The target is a bacterial DsrE family protein.

Target sequence: MKKVAVVVRDPGRQYEALRSALGCLLEDHQVSYVVLHEEIKPDEAFSDNLGFLEEMEGRRYSNNPANAEKYDFTLLGLPEIGELLREQEIIIPF

Starting minibinder sequence: MEIKDVKREDDVFTFTLDDGSILIVDKKNKEVSGADITGVLKGVALFMIFLRLKNVIDDREEAIENAREIADIIYN

In silico complex, binder last:
Amino acid sequence: MKKVAVVVRDPGRQYEALRSALGCLLEDHQVSYVVLHEEIKPDEAFSDNLGFLEEMEGRRYSNNPANAEKYDFTLLGLPEIGELLREQEIIIPF
Amino acid sequence: MEIKDVKREDDVFTFTLDDGSILIVDKKNKEVSGADITGVLKGVALFMIFLRLKNVIDDREEAIENAREIADIIYN
């Protein structure tokens, strides 16, 4: 078990990043899915995978308040995200 | 790339990809043939495999274990 953060800045890669986070959870890691800047635009598949993330006790964070208000992300500012990332053993950027 | 379907015969798993190509994994003999999906990150592939395995393996923990084994064979 390792602490893994999957961090996505590119909105076109948000779904790919989510699937990578889910794969890490299946490998029995503690996973944080971090969406920077851009609001997600979830279709049904994306929403299902967010449900999977929650079911497997993955965590979701964003610095965009819309993601927190609309899609149950935990809101963290950039300094707090920096602190989160310093605690991680593996960081996978997107 | 997406995995659309899986068929299981004993320890041989046949995956159909969205382009129609076929990936065959023999878990017992640890052999892979057909399509090469290793251009996809292992974690992404593992998750896609797990989703299809849920259709042919009822027990969730067994499906996870098989997905890990299959991904290890493909990416080894």

Every structure and binding outcome here comes from computation rather than experiment.

## Candidate 1

What happens to predicted binding when the binder carries tyrosine in place of Glu2 and glutamate in place of Phe47?

Result: It deteriorates sharply, and no reliable complex emerges. In the starting design, Glu2 forms a salt bridge from a loop to the target's Arg19, while Phe47, in the binder's first helix, lies against the target's Arg19, Leu22, Leu26 and Asn49. Losing the bridge or putting a charge beside those leucines could each be costly. The starting design remains the current lead.

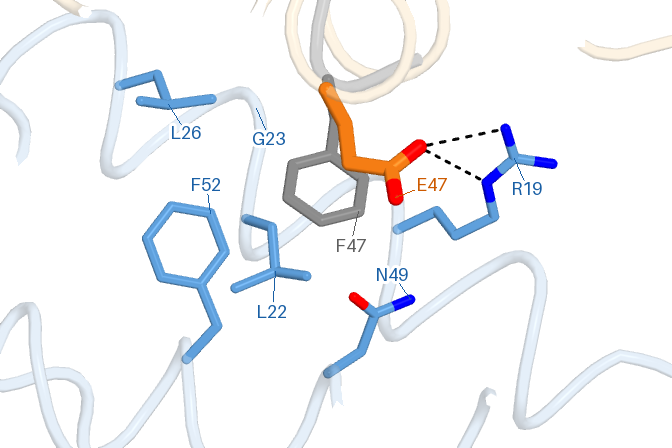
Glutamate in place of Phe47 near the target's Arg19, Leu22 and Leu26, with the old side chain gray, the new one orange and target residues blue. In every panel, a dashed line is a polar contact in that particular model; the text counts only contacts that most of the models share.

## Candidate 2

How does a binder with leucine in place of Phe50 and lysine in place of Leu51 compare with the current lead in predicted affinity?

Result: It falls far short, with no dependable placement on the target. In the current lead, these first-helix residues touch the target's Leu26 and Phe52, respectively. A smaller side chain and a charged one may cover that oily surface poorly.

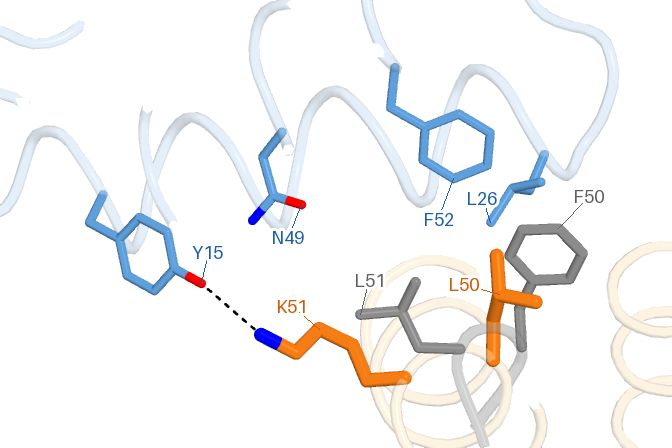
Leucine in place of Phe50 and lysine in place of Leu51, with the target's Leu26 and Phe52.

## Candidate 3

With glutamine in place of Met1 and methionine in place of Phe47, is predicted binding stronger or weaker?

Result: Much weaker, and the binding arrangement is uncertain. Met1 only grazes the target's Arg19, so suspicion falls on position 47. Methionine is hydrophobic, but may be a poor substitute for a broad, rigid ring.

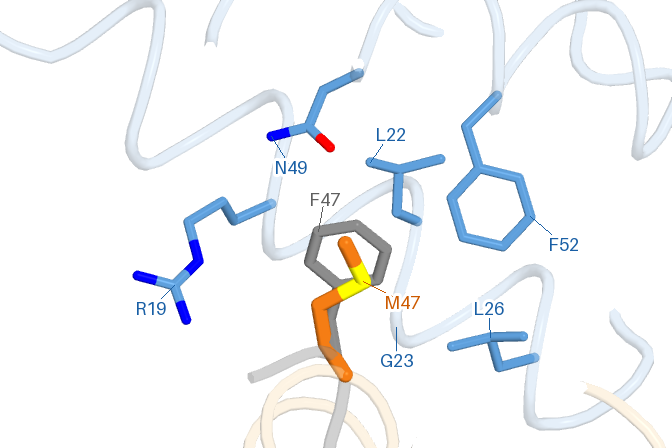
Methionine in place of Phe47, with the target's Arg19, Leu22 and Leu26.

## Candidate 4

Suppose we put histidine in place of Leu46 and tyrosine in place of Phe47. Is that a predicted upgrade?

Result: No, a large downgrade, with no trustworthy complex. Leu46, in the first helix, normally rests against the target's Gly23, Leu26 and Glu27. Both substitutions add polar atoms to a largely nonpolar contact, which may outweigh keeping a ring at 47.

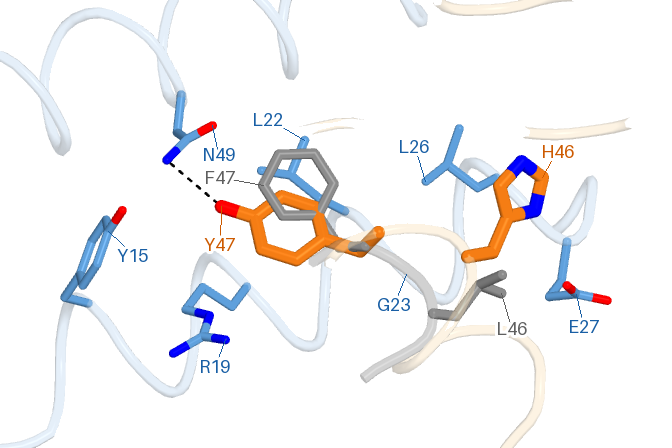
Histidine in place of Leu46 and tyrosine in place of Phe47, with the target's Arg19, Gly23 and Leu26.

## Candidate 5

How does binding respond to methionine in place of Phe47 and tyrosine in place of Arg68?

Result: It probably deteriorates greatly; the binder finds no convincing position. In the current lead, Arg68 reaches from the second helix to hydrogen-bond with the backbone of the target's Leu26. Tyrosine may miss that bond, and the Phe47 ring is gone too.

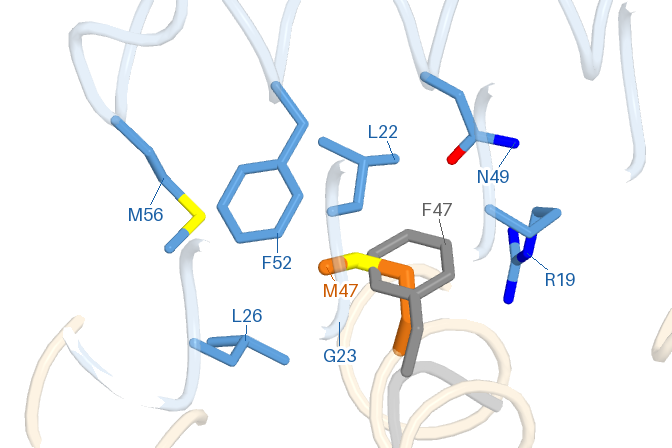
Methionine in place of Phe47, with the target's Leu22, Leu26 and Phe52.

## Candidate 6

Where does alanine in place of Leu46, with methionine in place of Phe47, stand against the current lead?

Result: Far below it in predicted affinity, without a reliable bound structure. Alanine gives up most of the bulk that meets the target's Gly23 and Leu26. Methionine at 47 has now fared badly with three different partners, which implicates it without testing it alone.

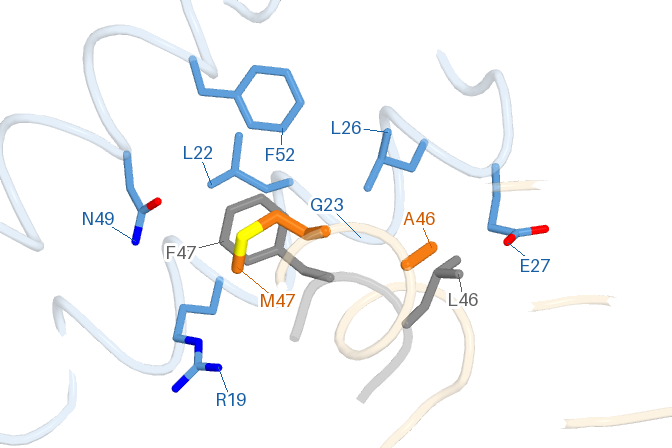
Alanine in place of Leu46 and methionine in place of Phe47, with the target's Gly23, Leu26 and Glu27.

## Candidate 7

Stronger or weaker: which describes binding with alanine in place of Glu2 and aspartate in place of Leu46?

Result: Much weaker in the prediction, which cannot settle on a complex. Alanine cannot form the salt bridge to the target's Arg19, and aspartate would put negative charge near the target's Glu27. Either could explain the loss.

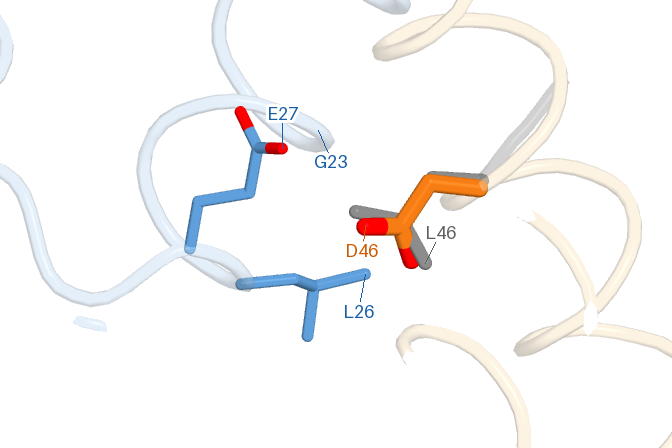
Aspartate in place of Leu46, overlaid on the earlier design's pose, with the target's Gly23, Leu26 and Glu27.

## Candidate 8

Would tyrosine in place of Gly43 and glutamate in place of Asn55 be an upgrade?

Result: Yes, a predicted upgrade, and this becomes the current lead. Gly43, in the first helix, only brushes the target. Tyrosine spreads across the target's Ser20, Gly23, Cys24, Glu27 and Ile92, plausibly filling vacant space. The binder's position 55 makes no lasting contact either way, so tyrosine is the likelier contributor, though untested alone. The gain comes despite the binder's Asp72 now lying near the target's similarly charged Glu27.

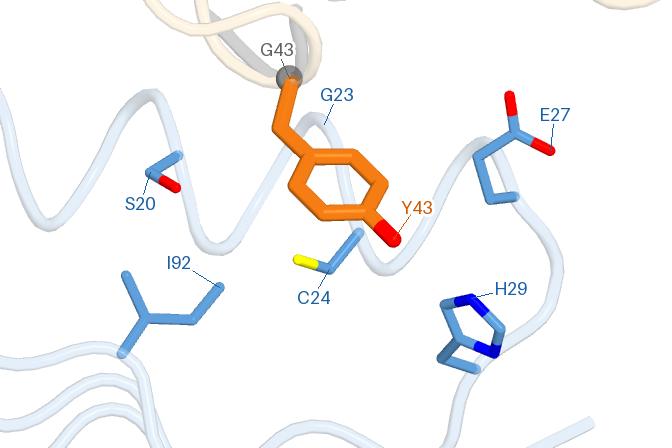
Tyrosine in place of Gly43, with the target's Ser20, Gly23, Cys24 and Ile92.

## Candidate 9

What happens with tyrosine in place of Arg60 and tryptophan in place of Ile64?

Result: Binding probably deteriorates severely, and no credible complex remains. In the current lead's second helix, Arg60 forms a salt bridge with the target's Glu55, and Ile64 touches the target's Leu26. Tyrosine removes the charge, while tryptophan may crowd the contact.

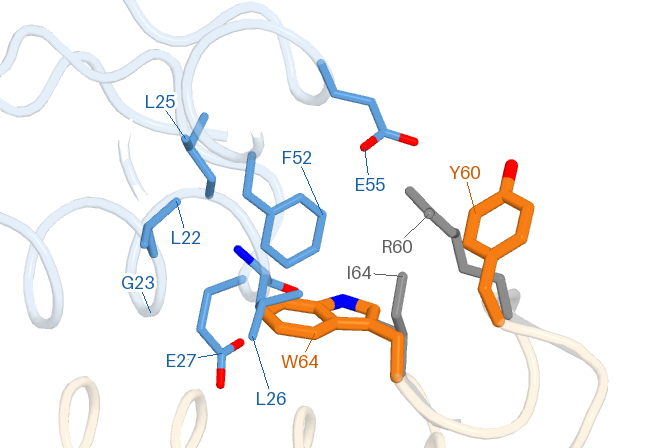
Tyrosine in place of Arg60 and tryptophan in place of Ile64, overlaid on the earlier design's pose, with the target's Leu26, Phe52 and Glu55.

## Candidate 10

How does threonine in place of Phe47, with tyrosine in place of Met48, measure up to the current lead?

Result: Its predicted affinity falls far short, and its placement is unclear. Phe47 by now also reaches the target's Phe52, a span too great for threonine. The neighboring Met48 lies along the target's Arg19, where a stiff ring may fit less readily.

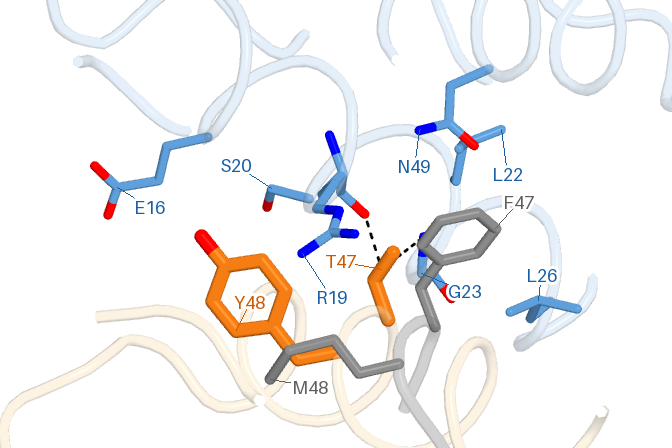
Threonine in place of Phe47 and tyrosine in place of Met48, with the target's Arg19, Leu22 and Leu26.

## Candidate 11

Is binding stronger or weaker with aspartate in place of Glu9 and glutamate in place of Leu41?

Result: Much stronger, by prediction, making this the current lead. Loop residue 41 trades a hydrophobic contact with the target's Phe94 for a hydrogen bond to the target's Ser20, whose hydroxyl suits a carboxylate. Position 9, in a strand, has no persistent contact before or after. The new bond is thus the likelier explanation, although the substitutions arrive together.

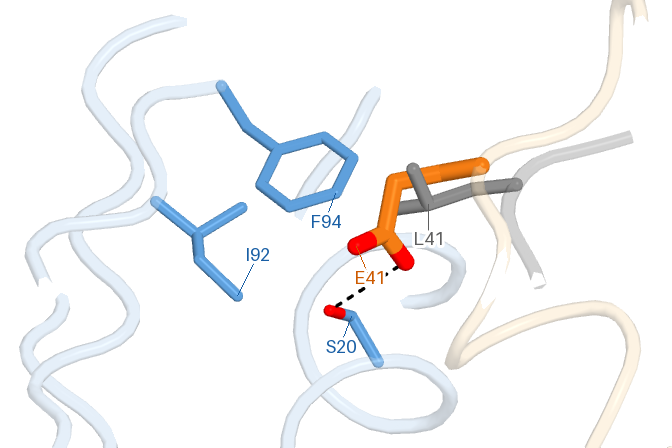
Glutamate in place of Leu41, with the target's Ser20, Ile92 and Phe94.

## Candidate 12

Suppose we try tryptophan in place of Arg60 and histidine in place of Arg68. Is that an upgrade?

Result: No, a large predicted downgrade. Trp60 touches the target's Phe52 but gives up the salt bridge to its Glu55. His68 touches the target's Leu26 and hydrogen-bonds to Glu27, but loses the backbone bond to Leu26. Even with the binder's Asp72 no longer near Glu27, the new contacts apparently cannot replace two arginines beside this acidic surface.

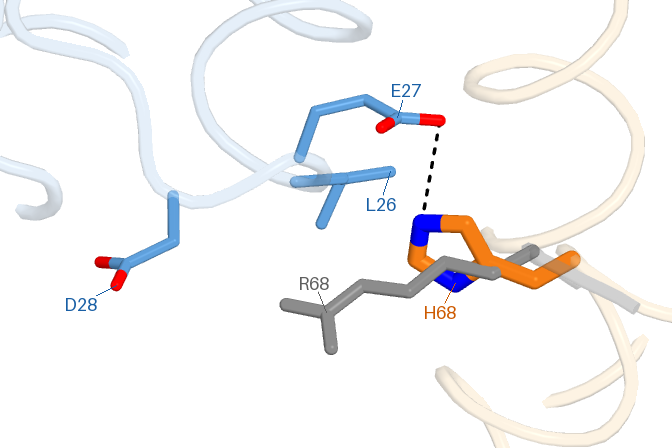
Histidine in place of Arg68, with the target's Leu26, Glu27 and Asp28.

## Candidate 13

What becomes of binding with lysine in place of Glu41 and methionine in place of Arg68?

Result: It probably deteriorates steeply, leaving no dependable complex. Lysine cannot accept a hydrogen bond from the target's Ser20, and methionine cannot donate one to the backbone of its Leu26. Either loss may matter.

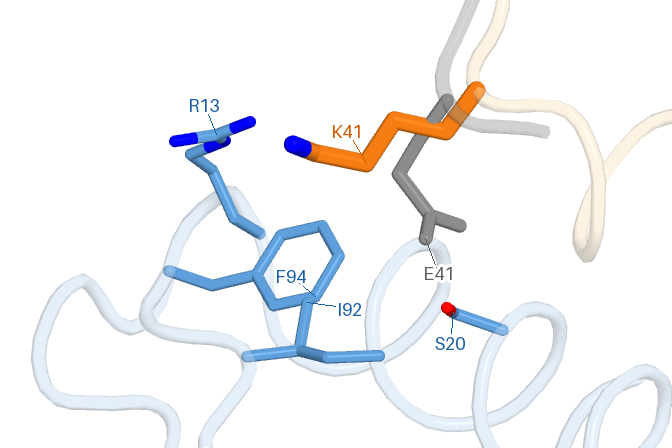
Lysine in place of Glu41, with the target's Arg13, Ser20 and Phe94.

## Candidate 14

How does a binder with aspartate in place of Tyr43 and leucine in place of Val44 compare with the current lead?

Result: It is predicted to fall far behind, with its position unresolved. Aspartate swaps a wide ring for a small charge near the target's Glu27. Val44, in the first helix, sits against the target's Arg19 and Ser20, where leucine's different branching might fit poorly.

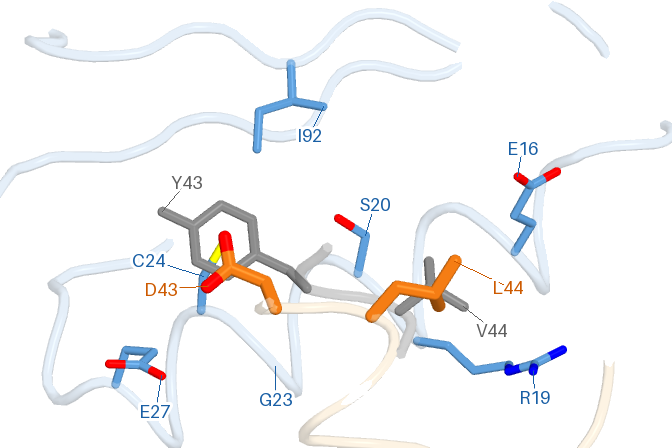
Aspartate in place of Tyr43 and leucine in place of Val44, with the target's Arg19, Ser20 and Glu27.

## Candidate 15

Which word fits glutamate in place of Asp9 with tyrosine in place of Phe50: stronger or weaker?

Result: Neither; predicted binding is about equal, and the current lead stays. Tyr50 keeps phenylalanine's contact with the target's Leu26, suggesting room for a hydroxyl. Position 9 still makes no sustained contact, and restoring its glutamate at no evident cost supports Glu41 as the source of the earlier gain.

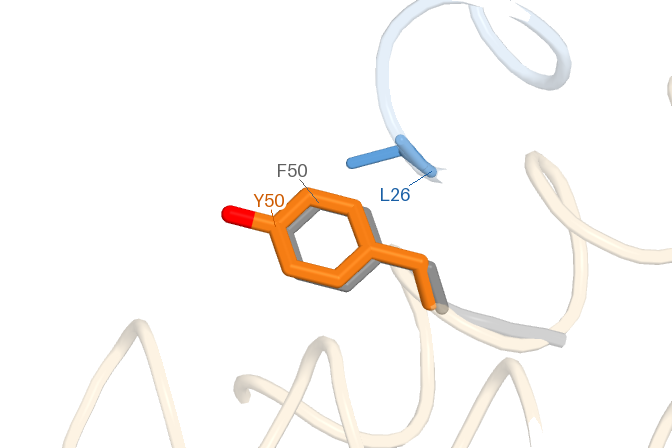
Tyrosine in place of Phe50, with the target's Leu26.

## Candidate 16

Is it an upgrade to put glutamate in place of Tyr43 and leucine in place of Phe50?

Result: No, a steep predicted downgrade, with no convincing bound arrangement. Both rings disappear, one from over the target's Gly23 and Cys24, the other from its Leu26. Glutamate may also be repelled by the target's Glu27.

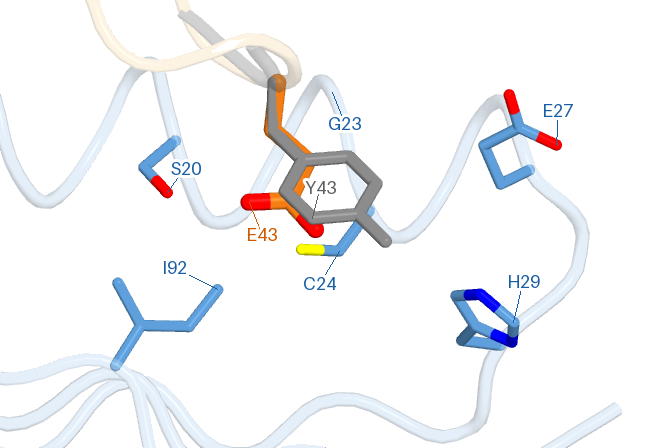
Glutamate in place of Tyr43, overlaid on the earlier design's pose, with the target's Gly23, Cys24 and Glu27.

## Candidate 17

What happens when the binder carries isoleucine in place of Val44 and glutamine in place of Leu51?

Result: Binding probably improves, and this becomes the current lead. Isoleucine keeps valine's branching and its contacts with the target's Arg19 and Ser20, while also reaching Glu16 and Phe94. Leu51 no longer makes a consistent contact at this stage, and glutamine only skims the target's Asn49. Fuller packing at 44 seems the likelier cause, though it is not isolated.

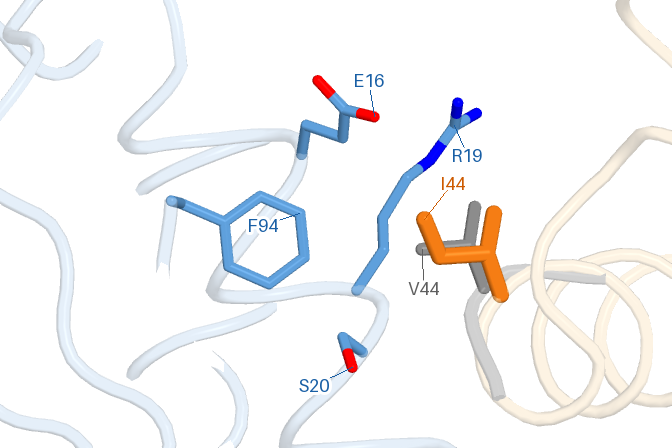
Isoleucine in place of Val44, with the target's Glu16, Arg19, Ser20 and Phe94.

## Candidate 18

How does proline in place of Leu46, with valine in place of Phe50, rank against the current lead?

Result: Far lower in predicted affinity, with no reliable complex. Proline may distort the first helix where it meets the target's Gly23. Valine is probably too short to span the target's Leu26 and Phe52, as Phe50 now does.

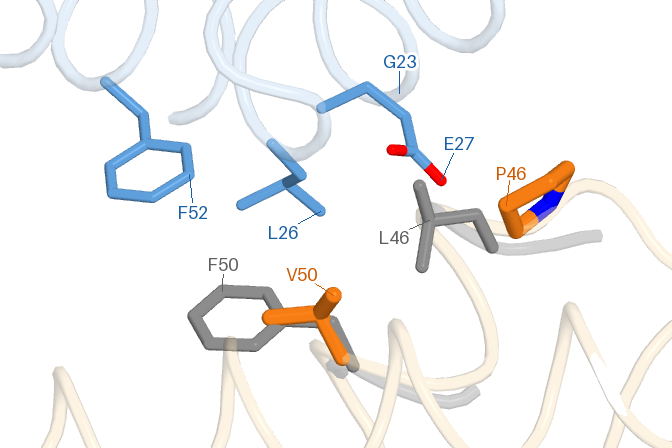
Proline in place of Leu46 and valine in place of Phe50, overlaid on the earlier design's pose, with the target's Gly23, Leu26 and Phe52.

## Candidate 19

With asparagine in place of Leu46 and lysine in place of Phe47, should we expect stronger or weaker binding?

Result: Much weaker predicted binding, and the binder cannot be placed with confidence. Two hydrophobic side chains against the target's Leu26 turn polar, and lysine could also repel the target's Arg19.

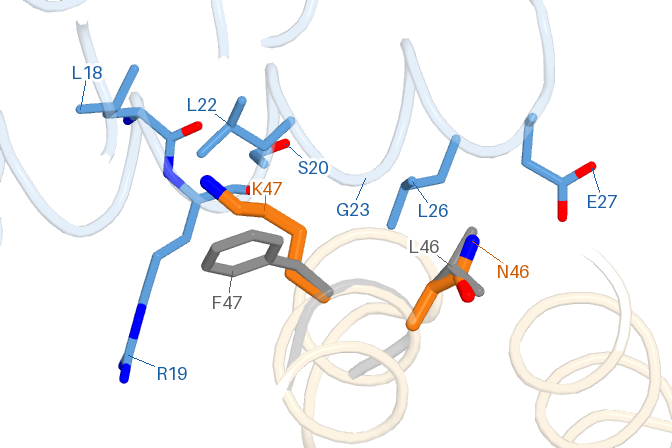
Asparagine in place of Leu46 and lysine in place of Phe47, overlaid on the earlier design's pose, with the target's Arg19, Leu22 and Leu26.

## What the target asks of a binder

Candidate 17 is the best design overall, with a confidently modelled interface and far better predicted binding than the start. It carries the substitutions Asp9, Glu41, Tyr43, Ile44, Gln51 and Glu55.

Final sequence: MEIKDVKRDDDVFTFTLDDGSILIVDKKNKEVSGADITGVEKYIALFMIFQRLKEVIDDREEAIENAREIADIIYN

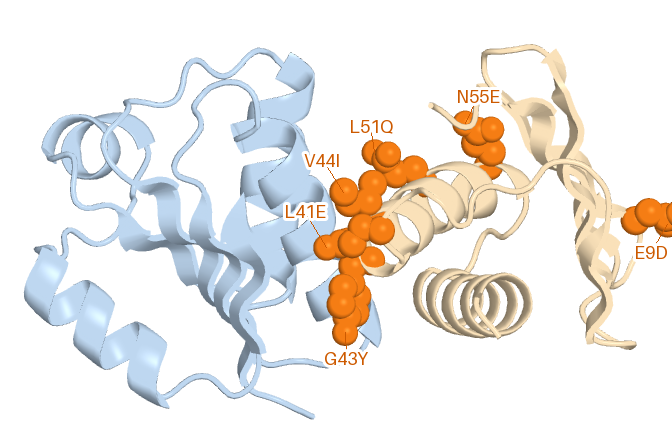
The whole final complex, with the target pale blue, the binder pale orange and side chains that differ from the start as orange spheres.

The predictions favor a hydrophobic first helix laid against the target's helical stretch from Arg19 to Glu27. On the binder, that means leucine at 46, phenylalanine at 47 and an aromatic ring at 50, joined by Ile64 around the target's Leu26. Tyrosine at 43 and isoleucine at 44 extend the contact to the target's Ile92 and Phe94, while Met48 rests along its Arg19.

Around this core, the predictions favor polar partners: the binder's Glu2 for the target's Arg19, Glu41 for Ser20, Arg60 for Glu55 and Arg68 for the Leu26 backbone.

They disfavor acids at 43, smaller side chains at 50, every replacement tried at 46 or 47, and giving up the polar partners. Because substitutions always come in pairs here, each single-position preference remains an inference.